# Nanobody edits against the bacterial TdcF protein

TdcF target: MVFISGQLPINPATGEMPEGVSAQTEQSLKNLEAILNEAGCTFDNVVKSTCYLADMSYFGEMNAVYGKYFKGDYPARAAFAVKELPKKALVEIEMIAAK

Starting nanobody, numbered sequentially: EVQLVESGGGLVQAGDSLRLSCTASGRTIDSYLMAWFRQAPGKEREFVSVILWRSGISDYADSVRGRFSISADSAKNTVYLQMNSLKPEDTAVYYCAVPRNIVVVKSLDPKYVHHWGQGTQVTVSS

Here is the predicted structure of the unmutated complex.
């Protein structure tokens, strides 16, 4: 099993956080992809994800981006709003993968 | 910078229970991934348990599964390892760890650890 801590939507090379739910979701997923690849995994190995949102009204935009990263079976997923995410992020995504 | 302080180690008899604590300070931990490792005499440091403490999802090395339990108290920035039915082979220095975003349970590589605690000795006599 491979456990990956929640990824804030911060570009690791620049330290910048893009504006908006769609761009932030894309950044979080790119960060997850890099970590998955380091562990010898892809999104196909993901068995569970948890999506933290600053507000549930953001679910639709997050989900539209999220769905582009899975080609086959979708992992078990939980999504919910929290009072505040670190760095005032709108989205944070954590994942568990199986090799 | 984060500091990890383990406590609760000691000398116990086989069959006893012991609870280790690890408190993180510095308030710079944005990761909710914490792990326990141990190093027995003459062996390399090995994985014991991991928790995603925001979601409560956890896992264990096969050698401790069913005997050890990991939990977290996010209000106190503290992770616990409850060790039941202790055996002499559980004798080791136990380390709290903050991984760098990832833990590969079966093939634990210390290079994925960002911060180590100082360690606490657990000795189980027969």
């Amino acid at each position: 099993m491979v456990f990956i801590s929640g990824q804030l939507p911060i570009n690791p090379a620049t330290g910048e956080m893009p504006e908006g739910v769609s761009a932030q979701t894309e950044q979080s997923l790119k960060n997850l992809e890099a970590i998955l690849n380091e562990a010898g995994c892809t999104f196909d190995n993901v068995v569970k994800s948890t999506c933290y949102l600053a507000d549930m009204s953001y679910f639709g935009e997050m989900n539209a981006v999220y769905g582009k990263y899975f080609k086959g079976d979708y992992p078990a997923r939980a999504a919910f709003a929290v009072k505040e995410l670190p760095k005032k992020a709108l989205v944070e995504i954590e994942m568990i993968a199986a090799k | 910078e984060v500091q990890l302080v383990e406590s609760g180690g000691g000398l116990v008899q086989a069959g006893d229970s012991l609870r280790l604590s690890c408190t993180a300070s510095g308030r710079t931990i944005d990761s909710y991934l914490m792990a326990w490792f141990r190093q027995a005499p003459g062996k390399e440091r090995e994985f014991v348990s991991v928790i995603l403490w925001r979601s409560g999802i956890s896992d264990y090395a096969d050698s401790v599964r069913g005997r050890f339990s990991i939990s977290a108290d996010s209000a106190k920035n503290t992770v616990y390892l409850q060790m039941n039915s202790l055996k002499p082979e559980d004798t080791a220095v136990y380390y709290c760890a903050v991984p760098r975003n990832i833990v590969v349970v079966k093939s634990l590589d210390p290079k994925y650890v960002h911060h180590w605690g100082q360690g606490t000795q657990v000795t189980v006599s027969s």

All structures and binding effects here were computed, and would need experiments to confirm them.

## CDR3 and the target helix

The effect of I to F at binder position 102 on predicted target engagement was a large improvement. I102 had rested against target V2, I35 and A39. F102 kept these and reached I4 and E38, suggesting that the ring better filled the largely hydrophobic surface between strand and helix. Binder Y112 also met target E38, while binder N101 lost a hydrogen bond to target S5. This mutant became the parent sequence.

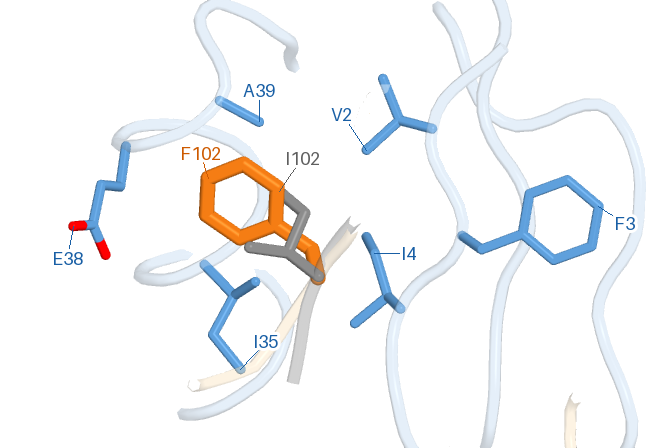
I to F at position 102 near target V2, I4, I35, E38 and A39, with the old side chain gray, the new one orange and target residues blue. These views use one predicted model apiece and draw its polar contacts as dashes; the text follows the consensus of the predictions, so the two can differ.

With N to M at binder position 101, predicted affinity decreased, and the parent sequence was kept. M101 still touched target I35 but lacked the backbone hydrogen bonds to S5, so the new side chain may have disturbed main-chain pairing. Binder I57 also lost contact with target F3.

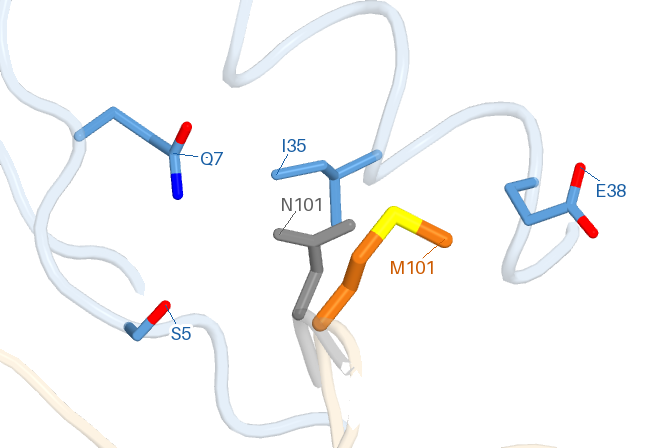
N to M at position 101, with target S5, Q7, I35 and E38.

## CDR1 and the target's N-terminus

The variant with I to F at binder position 29 showed essentially unchanged predicted binding and was not retained. Neither side chain at this CDR1 position made a lasting target contact.

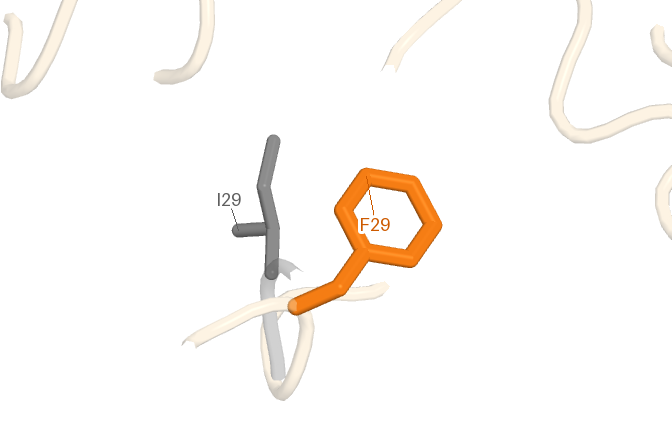
I to F at position 29, with no target residue close enough to draw.

Changing K to E at binder position 106 improved predicted engagement. In CDR3, K106 had no stable partner, whereas E106 hydrogen-bonded to the backbone of target M1. A carboxylate can accept a hydrogen bond where lysine cannot, which may explain the gain. Binder L52 and V103 gained contacts with target E94 and F3, respectively, while binder N101, F102 and Y112 lost theirs with target I35, V2 and E38. The edit joined the parent sequence.

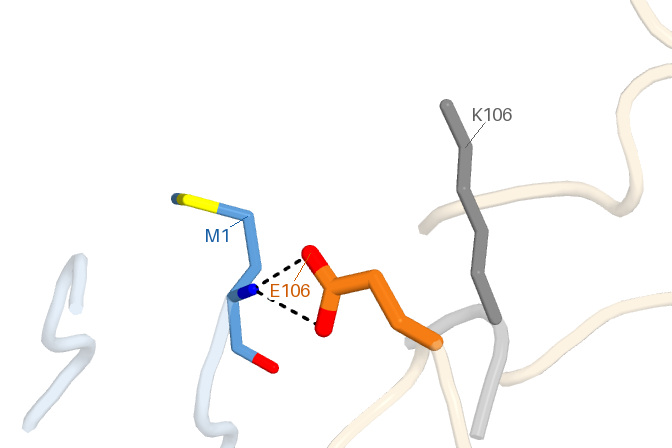
K to E at position 106, with target M1.

With I to F at binder position 29 on this new background, predicted affinity roughly matched the parent sequence. The position again had no consistent target contact, and I29 stayed.

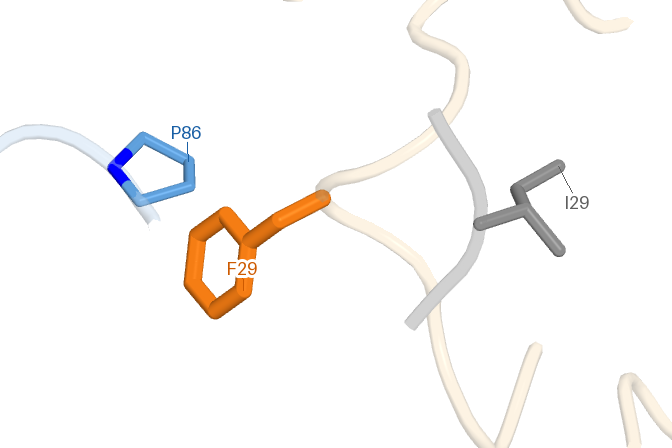
I to F at position 29, with the old binder overlaid on the new pose and target P86 drawn.

## CDR2, CDR1 and the target strands

The variant with D to W at binder position 59 showed reduced predicted binding and was dropped. D59, in CDR2, had lain against target F3, and W59 reached M1 as well. Binder N101, F102 and Y112 regained their earlier packing, but binder I57 and V103 lost target F3, and binder Y32 lost a backbone hydrogen bond to target S5. The bulky indole may have crowded the residues around F3.

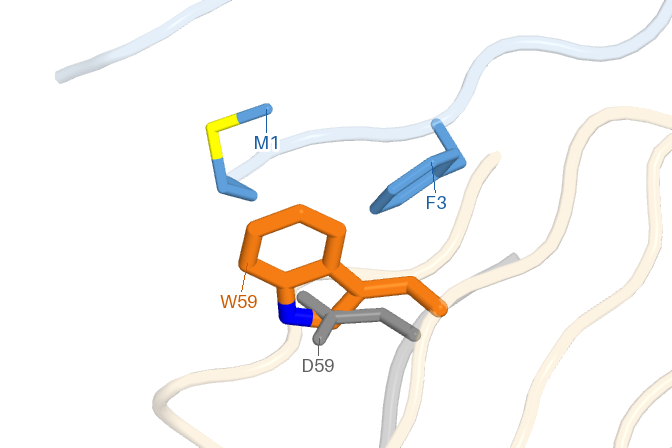
D to W at position 59, with target M1 and F3.

The effect of I to P at binder position 57 on predicted engagement was an improvement. I57 had touched target F3, K48 and I96, while P57 touched only I96, so the contacts did not explain the gain. Proline restricts the backbone and might have steadied CDR2. The parent sequence now carried P57, F102 and E106.

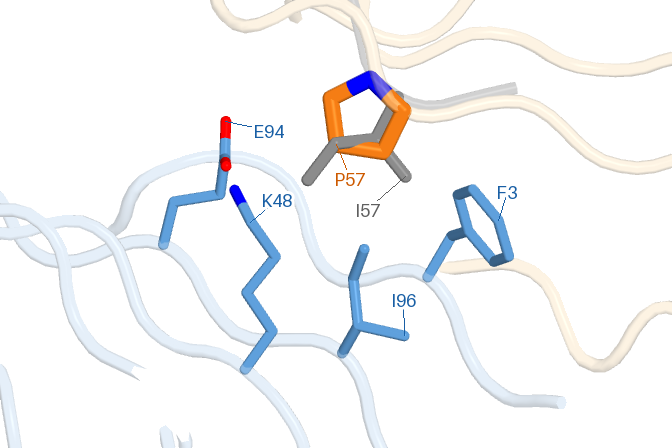
I to P at position 57, with target F3, K48, E94 and I96.

With I to F at binder position 29 added alongside P57, predicted affinity was again about level. Neither residue engaged the target steadily, and the edit was left out.

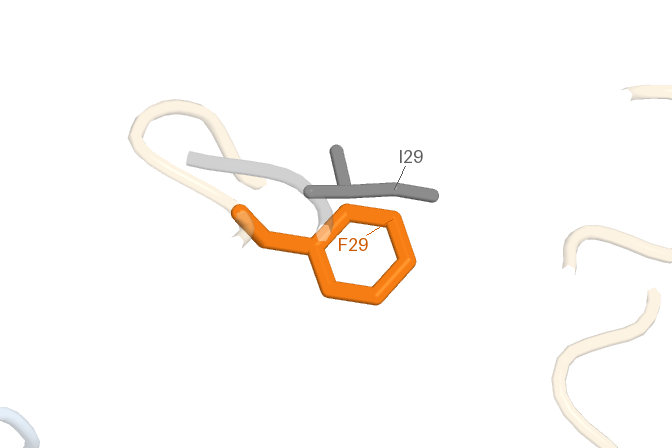
I to F at position 29, with no target residue within drawing range.

The variant with S to A at binder position 58 showed little change in predicted binding. Both residues only grazed target F3, so the hydroxyl appeared to contribute little. S58 stayed.

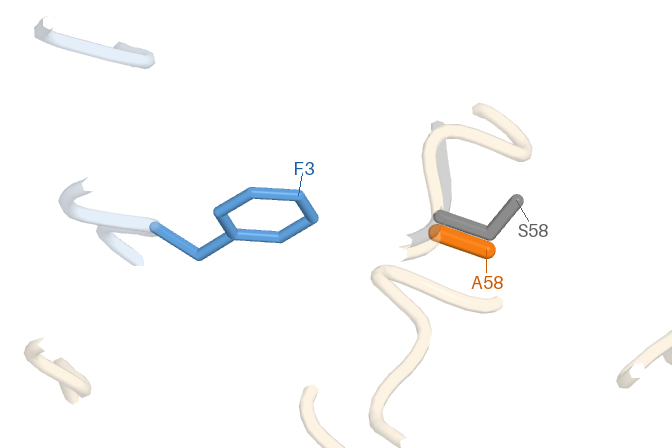
S to A at position 58, with target F3.

Changing Y to V at binder position 32 sharply reduced predicted engagement, and the mutant was discarded. Y32, in CDR1, had made a backbone hydrogen bond to target S5, whereas V32 merely brushed target E94. Binder N101 gained a backbone hydrogen bond to S5, evidently without compensating. The smaller, branched valine may have altered how the loop sat.

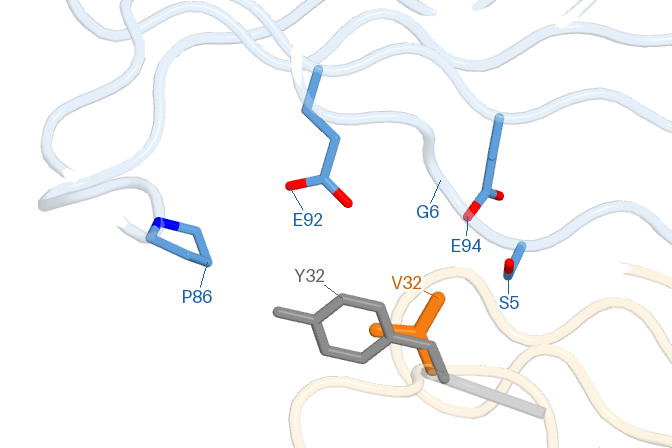
Y to V at position 32, with target S5, G6, P86, E92 and E94.

## The helix face and the neighbouring strand

With F to I at binder position 102, a reversion, predicted affinity fell far below that of the parent sequence. F102 had covered target I4, I35, E38 and A39. I102 touched V2, I4 and I35, giving up part of the helix. Binder N101 regained target I35, but the salt bridge from binder R100 to target E38 disappeared. F102 was kept.

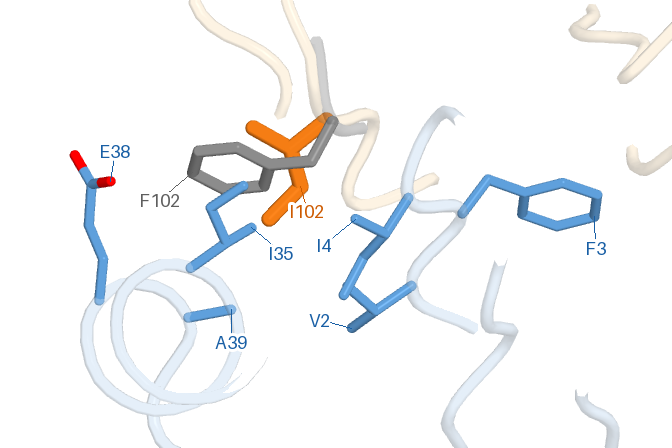
F to I at position 102, with target V2, I4, I35, E38 and A39.

The variant with Y to H at binder position 112 showed about the same predicted binding and was not adopted. In this background, neither ring held a persistent target contact.

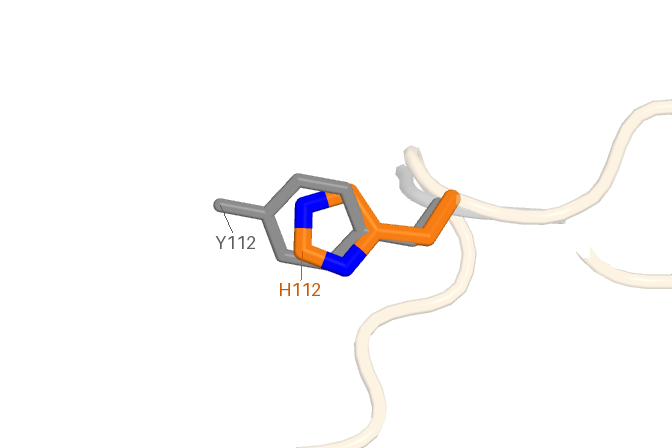
Y to H at position 112, with no target residue near enough to show.

The effect of L to R at binder position 33 on predicted engagement was a large reduction. L33 had nestled against target F3 and S5. The mutant could not be placed reliably, leaving its contacts unknown, but a long, charged side chain was plausibly a poor fit beside the F3 ring. L33 stayed.

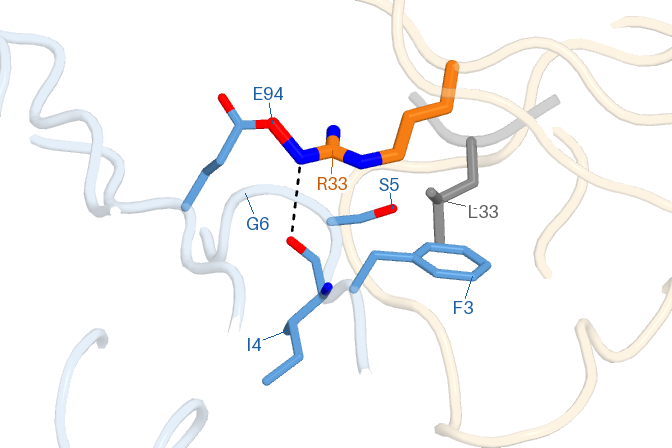
L to R at position 33, with target F3, I4, S5, G6 and E94.

With F to V at binder position 102, predicted affinity decreased steeply, and the edit was rejected. V102 retained only target I35, losing I4, E38 and A39, and was probably too short to span the patch. Binder R100 also lost its salt bridge to target E38, and binder E106 its hydrogen bond to target M1.

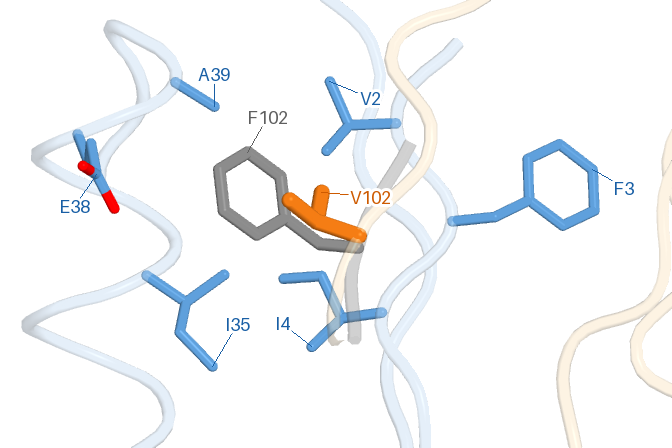
F to V at position 102, with target V2, I4, I35, E38 and A39.

## Polar contacts at target M1 and E94

The variant with E to K at binder position 106 showed reduced predicted binding, so E106 stayed. Restoring lysine removed the hydrogen bond to target M1, supporting a role for that bond. Binder N101 and F102 regained target I35 and V2, while binder Y32 and R100 lost their polar links to target S5 and E38.

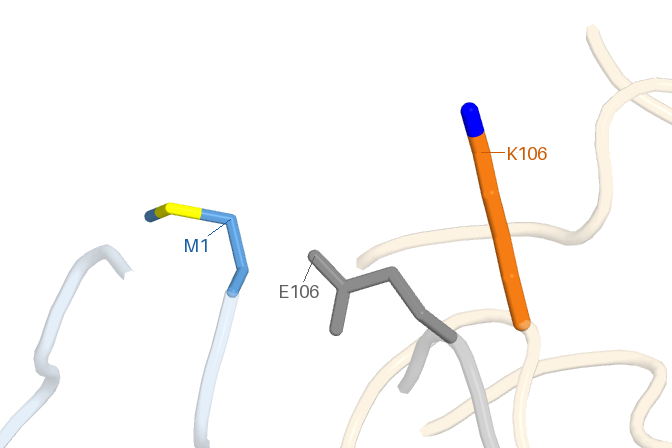
E to K at position 106, with target M1.

Changing S to R at binder position 55 greatly reduced predicted engagement, and S55 was kept. This CDR2 serine had hydrogen-bonded to target E94. Although arginine can pair with glutamate, no dependable bound arrangement emerged for the mutant. Lack of room was a possible cause.

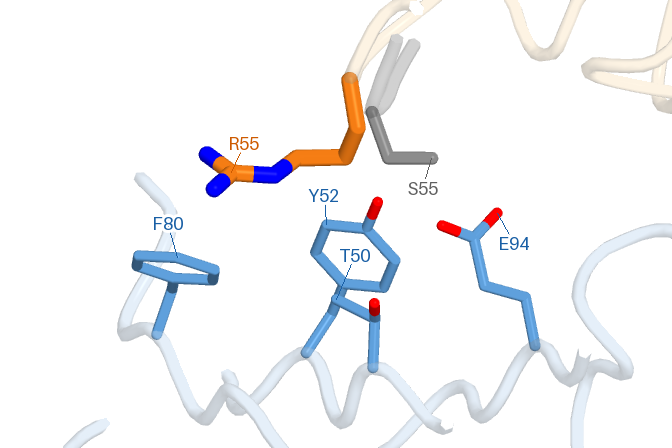
S to R at position 55, with target T50, Y52, F80 and E94.

## CDR3 along the strand and helix

With V to M at binder position 105, predicted affinity decreased, and the edit was dropped. Both residues paired with the backbone of target M1 and lay against M1 and F3, so the local contacts offered no explanation. Elsewhere, binder N101, F102 and Y112 gained packing against target I35, V2 and E38, and binder R100 lost its salt bridge.

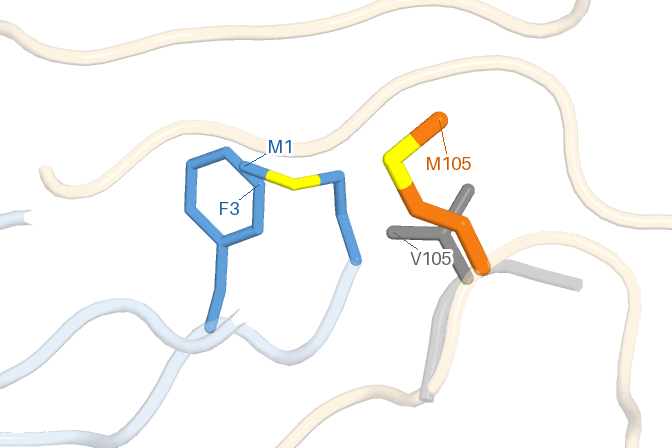
V to M at position 105, with target M1 and F3.

The variant with F to Y at binder position 102 showed essentially unchanged predicted binding, and F102 stayed. Y102 kept target I4, I35 and E38, lost A39 and added a hydrogen bond to E38. The salt bridge from binder R100 was lost here too, suggesting that the missing ring, more than that bridge, accounted for the isoleucine and valine results.

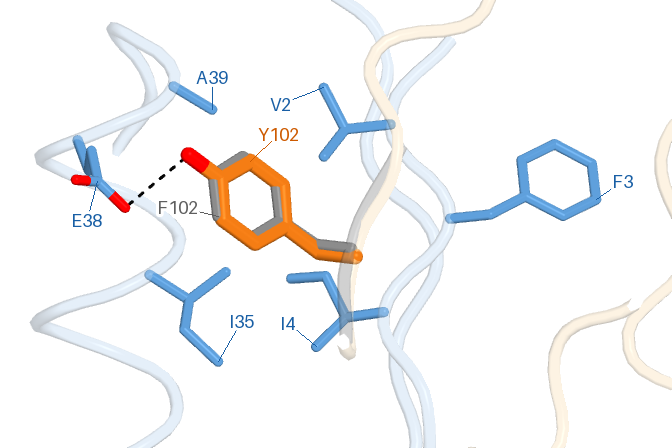
F to Y at position 102, with target V2, I4, I35, E38 and A39.

## The whole interface

The best design combined I to P at position 57, I to F at position 102 and K to E at position 106. Its predicted binding was far better than that of the starting nanobody, with moderate confidence in the modelled interface.

Final nanobody: EVQLVESGGGLVQAGDSLRLSCTASGRTIDSYLMAWFRQAPGKEREFVSVILWRSGPSDYADSVRGRFSISADSAKNTVYLQMNSLKPEDTAVYYCAVPRNFVVVESLDPKYVHHWGQGTQVTVSS

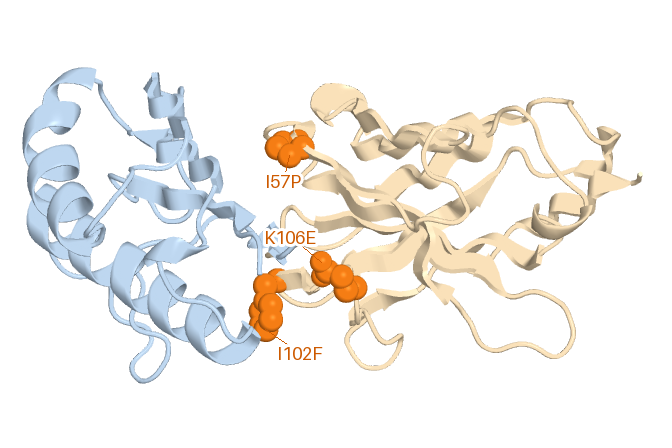
The final complex, with the target pale blue, the binder pale orange and side chains that differ from the start as orange spheres.

The predictions favored an aromatic residue, F or Y, at binder position 102, spanning target I4, I35 and E38. They also favored glutamate at 106 beside target M1, and proline at 57 against target I96. The modelled interface rested on backbone pairing of binder N101, V103 and V105 with target S5, F3 and M1, and on hydrophobic binder L33, V50 and L52 around target F3. Binder R54 and S55 supplied polar partners for target E92 and E94, although R54 was never varied.

On the binder, the predictions disfavored smaller aliphatic residues at 102, lysine at 106, arginine at 33 or 55, valine in place of Y32, tryptophan at 59, and methionine at 101 or 105. The edits tried at 29, 58 and 112, where target contact was faint or absent, made little predicted difference.